# Mutating a nanobody against a DUF2867 domain-containing protein

Target, a DUF2867 domain-containing protein: METVLPGAHYTDTFSRPINETATPEQWARALFGDVPGPGARLIWRGLLGLRLSRGPSAETVAGWRIAERGDDWIRLETTSWFLTANLLVTAADDRLTLSTYLRYDRRIGYLVWPPLSAVHRRLAPGLLRDAKLRP

Starting nanobody, numbered sequentially along its chain: QVQLVESGGGLVQAGGSLRLSCVVSGSISSNSIMGWYRQAPGKQRELVAAILSERVTYYVDSVKGRFTISKDNAKKTVYLQMNSLKPEDTADYFCNLFKYGSSEGDVWGQGTQVTVSS

In silico complex, binder last:
Amino acid sequence: METVLPGAHYTDTFSRPINETATPEQWARALFGDVPGPGARLIWRGLLGLRLSRGPSAETVAGWRIAERGDDWIRLETTSWFLTANLLVTAADDRLTLSTYLRYDRRIGYLVWPPLSAVHRRLAPGLLRDAKLRP
Amino acid sequence: QVQLVESGGGLVQAGGSLRLSCVVSGSISSNSIMGWYRQAPGKQRELVAAILSERVTYYVDSVKGRFTISKDNAKKTVYLQMNSLKPEDTADYFCNLFKYGSSEGDVWGQGTQVTVSS
Repeated sequence: METVLPGAHYTDTFSRPINETATPEQWARALFGDVPGPGARLIWRGLLGLRLSRGPSAETVAGWRIAERGDDWIRLETTSWFLTANLLVTAADDRLTLSTYLRYDRRIGYLVWPPLSAVHRRLAPGLLRDAKLRP
Repeated sequence: QVQLVESGGGLVQAGGSLRLSCVVSGSISSNSIMGWYRQAPGKQRELVAAILSERVTYYVDSVKGRFTISKDNAKKTVYLQMNSLKPEDTADYFCNLFKYGSSEGDVWGQGTQVTVSS
């Protein structure tokens, strides 16, 4: 796999074991939902300015554009006026993995993202733990 | 099973202050964010303030500089200090617990009424 976001200034990765088989897209929807929720609207759209589609679509997950699909991964992408963001959801080797990649397209990213990155790192383990596939 | 109980509302003159409390019972998921919403008669519910961490908070523009959200983790309590109250702040105030990524299963309190008289 090539570098997900060339020139990324921030990356992180969180994973947990899984004992269910599903597509990466199904797992992404288990993590984030089909449309942006209150937390996504506050943090992603409100505080980060990220562009999020409003309605459900086969081409979006929680408002993020589906940029690429692989056999065991899916890449979600969006931007704001000051940063480019990618989420990589991988379901392989009995693990669900969420990787986050940000590039600061403007210098204000160095001020805005660091305190929010701490919030993201605090919340991400619970996000993975609470992800449930639909029957 | 998480429950939220608000208290501290009441009748206050314009320019006065109130402190709302929201006590959380049960286990709080680590992917949850605590916030305060309000709903005035005939209006939609609006997010007033949220606390994402000790250093990251959100306030709607109409309350910036007047309201302060804070939390006490030992008491499992979130506070909304409301200063310089205006009649426009009159509303039912609700504590809410919502999730970072997924939007399903928000938890709401029953609300506490704040009435600000001129």

All structures and effects below were computed by comparing predicted complexes, and none was measured.

## 1. G101D

Gly101, in the nanobody's CDR3, lay loosely against the target's Leu31, Phe32, Ala40, Trp44 and Leu127. The predicted effect of aspartate was negative. It contacted only Leu127, and a carboxylate probably suited these hydrophobic surroundings poorly.

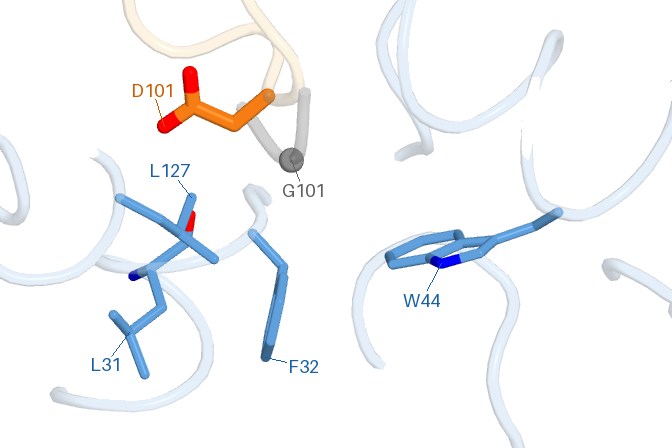
G101D beside Leu31, Phe32, Trp44 and Leu127, with the old side chain gray, the new one orange and target residues blue. Dashes in these pictures mark polar contacts in a single prediction; the text follows the consensus of the predictions, so the two can differ.

## 2. Y58I + Y100I

Tyr58 in CDR2 rested on the target's Leu42, while Tyr100 in CDR3 contacted Ile43, His120 and Leu123 and hydrogen-bonded to His120. Predicted affinity fell. Ile58 added target Leu47, and Ile100 gained Gly39 but lost His120. Either mutation could have been responsible.

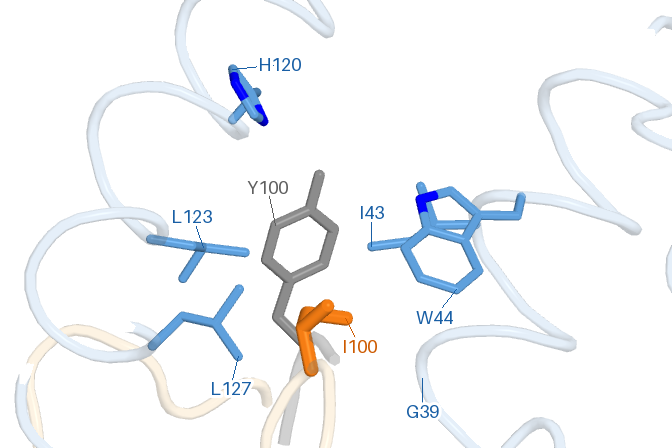
Y100I among target Gly39, Ile43, His120 and Leu123.

## 3. S30D + S103N

Ser30 in CDR1 hydrogen-bonded to the target's Arg129 and Gly126 backbone, and Ser103 in CDR3 grazed Val35, Gly37 and Pro38. The modelled interaction got stronger, and this mutant became the reference. Asp30 formed a salt bridge with Arg129, while Asn103 only brushed target Ala30. The charge pairing was a plausible contributor, but the two mutations were not separated.

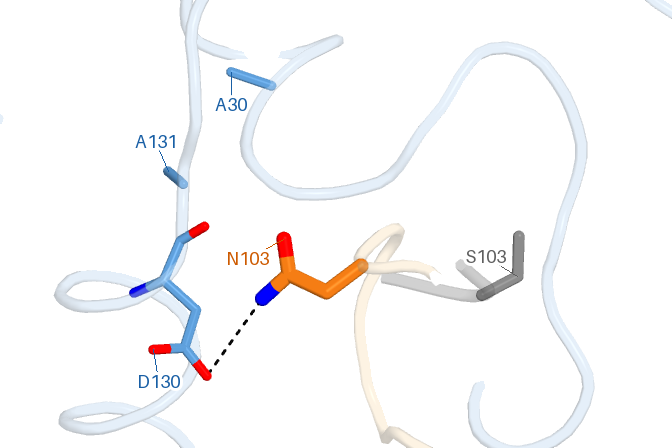
S103N near target Ala30, Asp130 and Ala131, with the old binder laid onto the new pose.

## 4. F98Y

Phe98 in CDR3 covered the target's Pro38, Gly39 and Leu42. Tyrosine was expected to reduce affinity sharply. The ring lost Leu42, and the nanobody's Lys99 lost a backbone hydrogen bond to Gly39. The added hydroxyl was probably hard to accommodate on this nonpolar patch.

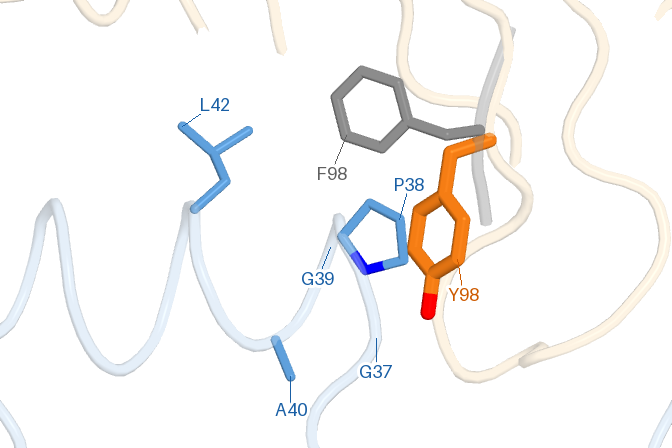
F98Y beside target Pro38, Gly39 and Leu42.

## 5. Y100I

In this reference, Tyr100 contacted the target's Ile43, Trp44, Leu123 and Leu127, and hydrogen-bonded to Trp44, His120 and the Ala40 backbone. With isoleucine, predicted affinity was essentially unchanged, and tyrosine stayed. Ile100 touched only Gly39 and Ile43, while the nanobody's Asp30 gained a backbone hydrogen bond to Arg122. The contacts do not readily explain why so much loss was tolerated.

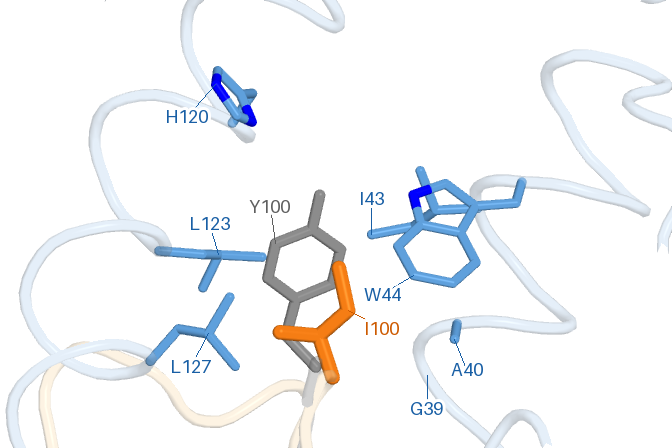
Y100I with target Gly39, Ile43, Trp44 and His120.

## 6. V56A + Y100D

Val56 in CDR2 sat against the target's Pro115, Leu116 and Val119, and Tyr100 lay among Ile43, Trp44, Leu123 and Leu127. The predicted effect was strongly negative. The mutant could not be placed reliably on the target, so its contacts were uninformative. Trimming one hydrophobic side chain and charging another may both have hurt.

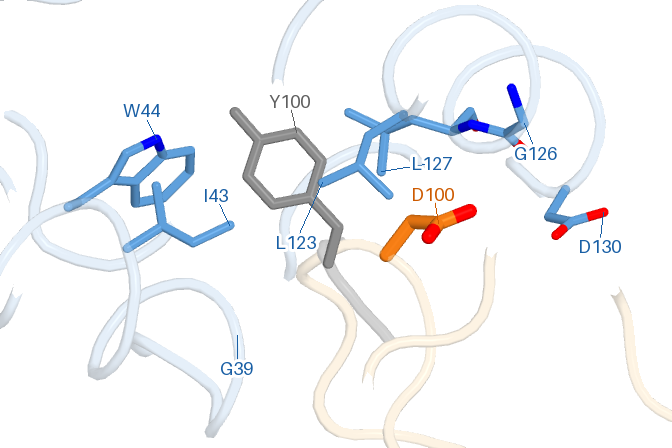
Y100D with target Ile43, Trp44, Leu123 and Leu127.

## 7. L52Y + S102R

Leu52 in CDR2 contacted the target's Leu42, Ile43, Leu47 and Val119, and its backbone hydrogen-bonded to Arg122. Ser102 in CDR3 hydrogen-bonded to the target backbone from Ala30 to Gly33. The modelled interaction got much weaker. Tyr52 kept only Ile43 and Val119, while Arg102 lost most of the hydrogen bonds and approached target Arg134. Poor fit, charge repulsion or both could have been the cause.

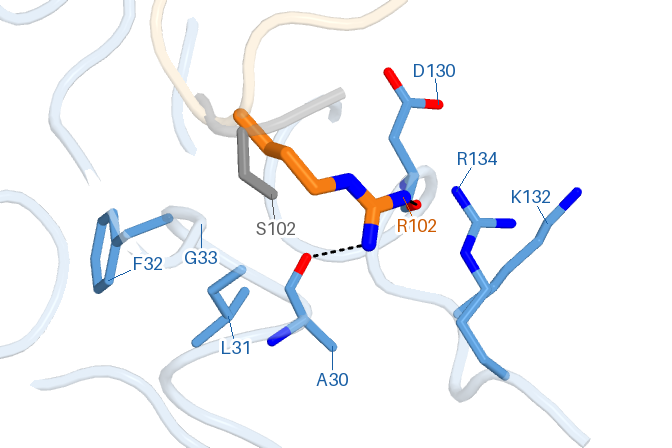
S102R near target Leu31, Phe32, Gly33 and Arg134.

## 8. G101L

Gly101 made only glancing contact with the target's Leu31, Phe32 and Leu127. With leucine, predicted affinity rose, and the mutation was carried forward. Leu101 nestled among Phe32, Ala40, Ile43, Trp44 and Leu127, apparently filling a hydrophobic pocket that glycine had left empty and aspartate had suited poorly.

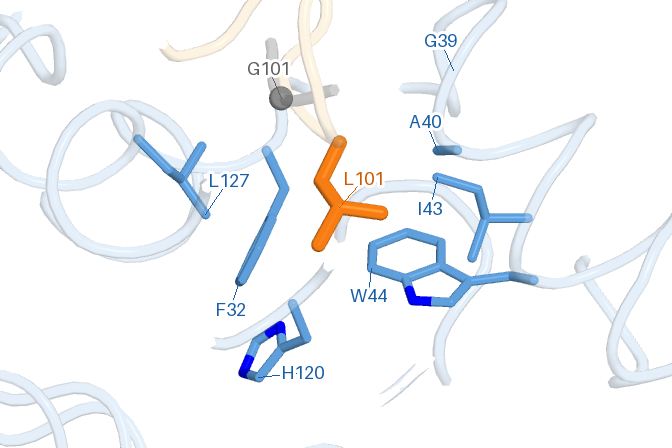
G101L among target Phe32, Ala40, Ile43, Trp44 and Leu127.

## 9. S102F

Ser102 now only skimmed the target's Leu31, Phe32, Gly37 and Leu127. The predicted effect of phenylalanine was neutral, so serine was retained. The ring reached Leu31, Leu127, Asp130 and Ala131, but the nanobody's Asn103 lost its hold on Val35 and Gly37. Gains and losses may have cancelled.

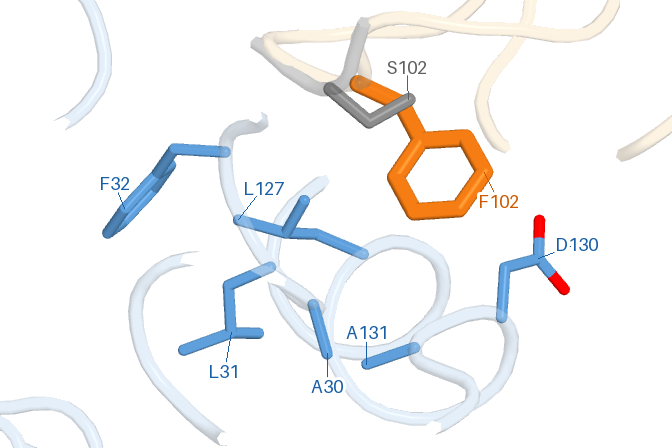
S102F beside target Leu31, Leu127, Asp130 and Ala131.

## 10. L101Y

Leu101 occupied the pocket lined by the target's Phe32, Ala40, Ile43, Trp44 and Leu127. Predicted affinity fell steeply with tyrosine. The ring lost Ala40 and Ile43, and the nanobody's Asn103 came away from Val35. A long, flat side chain with a polar tip probably fitted less well than branched leucine.

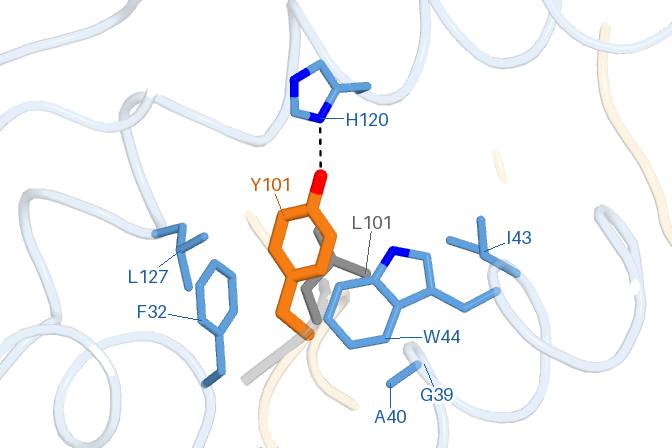
L101Y with target Phe32, Ala40, Ile43, Trp44 and Leu127.

## 11. V56F + L101N

Val56 touched the target's Pro115 and Val119, and Leu101 filled its hydrophobic pocket. Together, these mutations were expected to reduce affinity greatly. Phe56 traded Val119 for Leu116. Asn101 hydrogen-bonded to the backbone of target Ala30, Leu31 and Gly33 and gave up most of the pocket, while the nanobody's Tyr100 lost His120. Vacating the pocket was a likely cost, though Phe56 may have contributed.

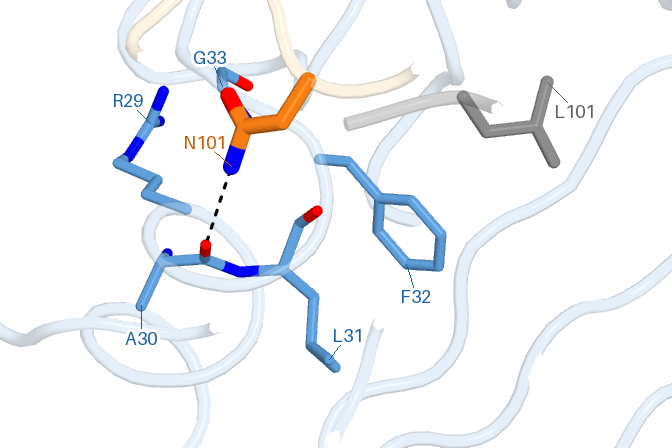
L101N near target Ala30, Leu31, Phe32 and Gly33, with the old binder laid onto the new pose.

## 12. S102D

Ser102 sat lightly against the target's Leu31, Phe32, Gly37 and Leu127. The modelled interaction got weaker with aspartate, which made no firm contact. The nanobody's Lys99 gained a salt bridge to Asp130, but Asn103 lost contact with Val35. An unpaired charge beside nonpolar residues was probably unfavorable.

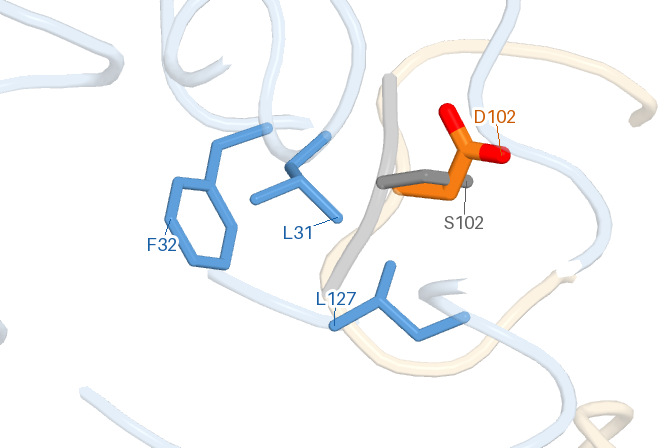
S102D near target Leu31, Phe32 and Leu127.

## 13. Y100W

Tyr100 lay against the target's Ile43, His120 and Leu123, hydrogen-bonding to His120. Tryptophan had a large negative predicted effect. It kept those contacts and added Val119, but the nanobody's Leu101 lost Ala40 and Leu127, and Phe98 lost Pro38. The bulkier ring seemed to dislodge its neighbors, a problem that the smaller isoleucine would not pose.

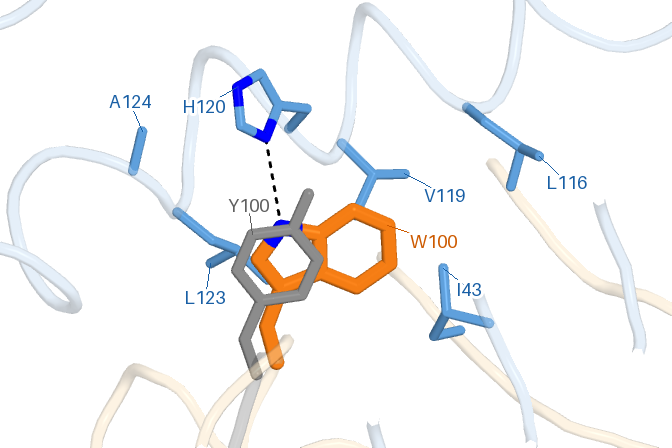
Y100W among target Ile43, Val119, His120 and Leu123.

## 14. Y58G

Tyr58 leaned on the target's Leu42 and Leu47. Without the side chain, predicted affinity fell. Gly58 scarcely reached either leucine, and the nanobody's Phe98 lost Pro38 and Leu42. The tyrosine probably both covered this patch and helped seat Phe98.

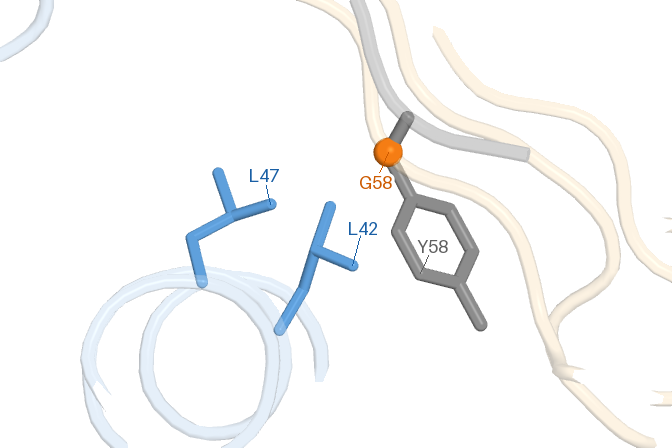
Y58G beside target Leu42 and Leu47.

## 15. A50L

Ala50 in CDR2 only just reached the target's Leu42. Leucine was expected to enhance affinity, and this mutant became the reference. Leu50 settled against Leu42, and the nanobody's Tyr58 shifted from Leu42 to Leu116 while Phe98 gained Ile43 and Asn31 gained Leu123. Filling a hydrophobic gap probably outweighed the contacts lost nearby.

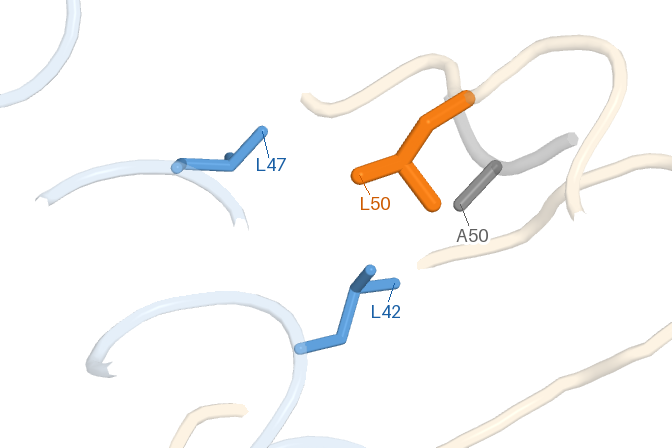
A50L beside target Leu42 and Leu47.

## 16. L50V + L52W

Leu50 contacted the target's Leu42, and Leu52 contacted Val119. Predicted affinity dropped sharply. Val50 fell short of Leu42, and although Trp52 added target Ile43 and Leu47, the contacts that Asn31, Tyr58 and Phe98 had gained with A50L disappeared. A reopened gap, crowding by tryptophan or both could explain this.

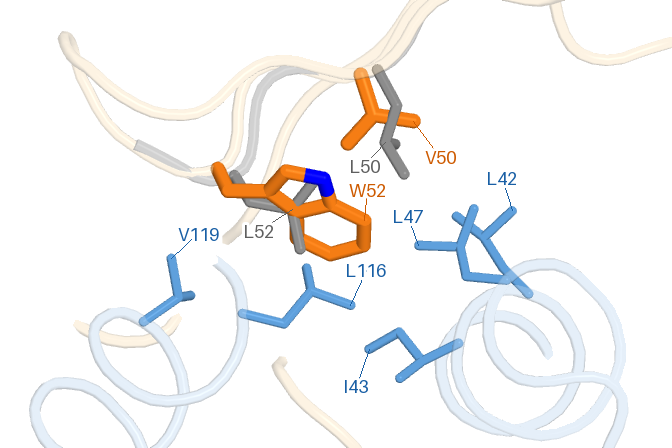
L50V and L52W with target Leu42, Ile43, Leu47 and Val119.

## 17. D30S

Asp30 formed a salt bridge with the target's Arg129. Restoring serine left the modelled interaction about as strong, and aspartate was kept. Ser30 merely brushed Leu123 and Arg129, so the bridge appeared dispensable in this background, perhaps because water competes well for such charges.

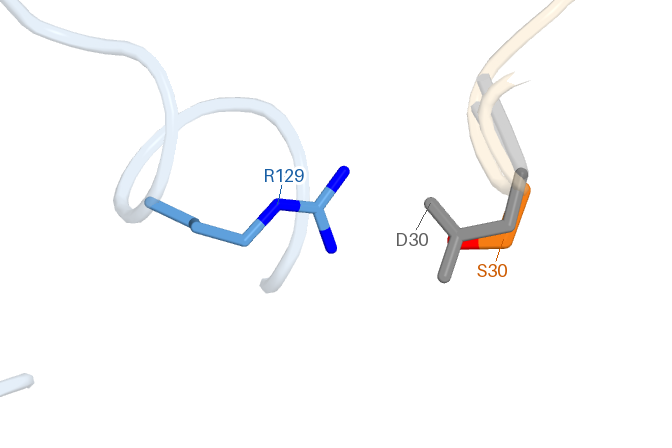
D30S beside target Arg129.

## 18. S53D + N103S

Ser53 in CDR2 grazed the target's Val119 and Arg122, and Asn103 rested against Phe32 and Gly33. Predicted affinity held roughly steady, and the reference stood. Asp53 contacted Val119 and formed a salt bridge with Arg122, while Ser103 made only faint contacts. The mutations may have offset each other, or neither may have mattered much.

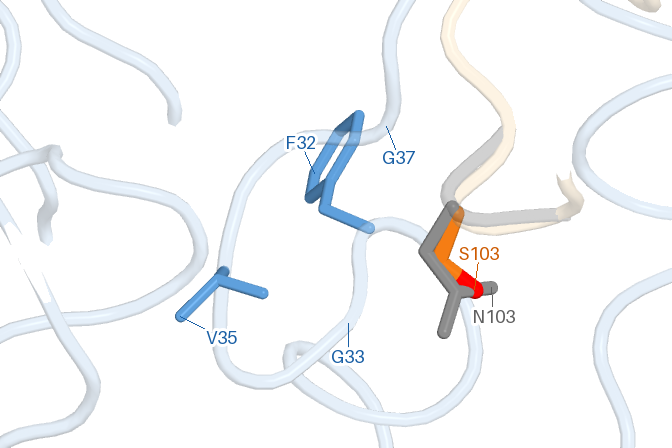
N103S near target Phe32, Gly33, Val35 and Gly37.

## The best design and what the target wants

The best design was mutant 15, carrying S30D + A50L + G101L + S103N. Its interface was confidently modelled, and its predicted affinity was far above that of the starting nanobody.

Final sequence: QVQLVESGGGLVQAGGSLRLSCVVSGSISDNSIMGWYRQAPGKQRELVALILSERVTYYVDSVKGRFTISKDNAKKTVYLQMNSLKPEDTADYFCNLFKYLSNEGDVWGQGTQVTVSS

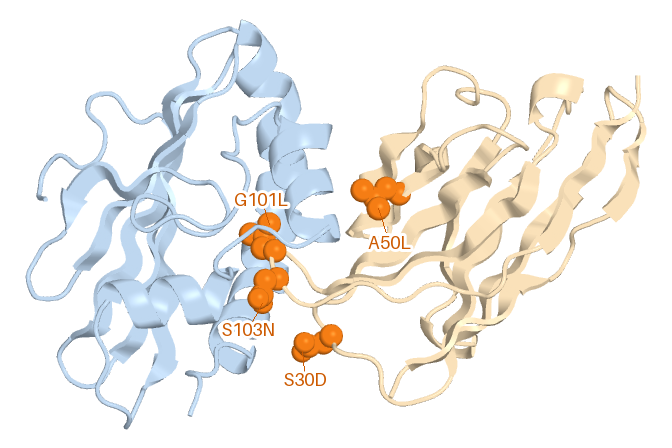
The whole final complex, with the target pale blue, the nanobody pale orange and the side chains that differ from the start as orange spheres.

The predictions favored well-fitted hydrophobic side chains against the target's helices. The clearest gains came from leucine at nanobody position 101, in the pocket around target Phe32, Ile43, Trp44 and Leu127, and at position 50, against Leu42. Phenylalanine was preferred to tyrosine at 98, and Tyr58 to glycine. Position 100 accepted tyrosine or, in an earlier background, isoleucine. Leu52 and Val56 covered target Val119, but were only ever mutated alongside other positions, so their own requirements remained uncertain.

The nanobody's Asp30 and Lys99 paired with target Arg129 and Asp130, yet extra salt bridges did not reliably raise predicted affinity. The models argued against aspartate at 101 or 102, tyrosine at 98 or 101, and tryptophan at 100. Overall, they favored filling hydrophobic gaps with side chains just large enough to make contact without displacing their neighbors.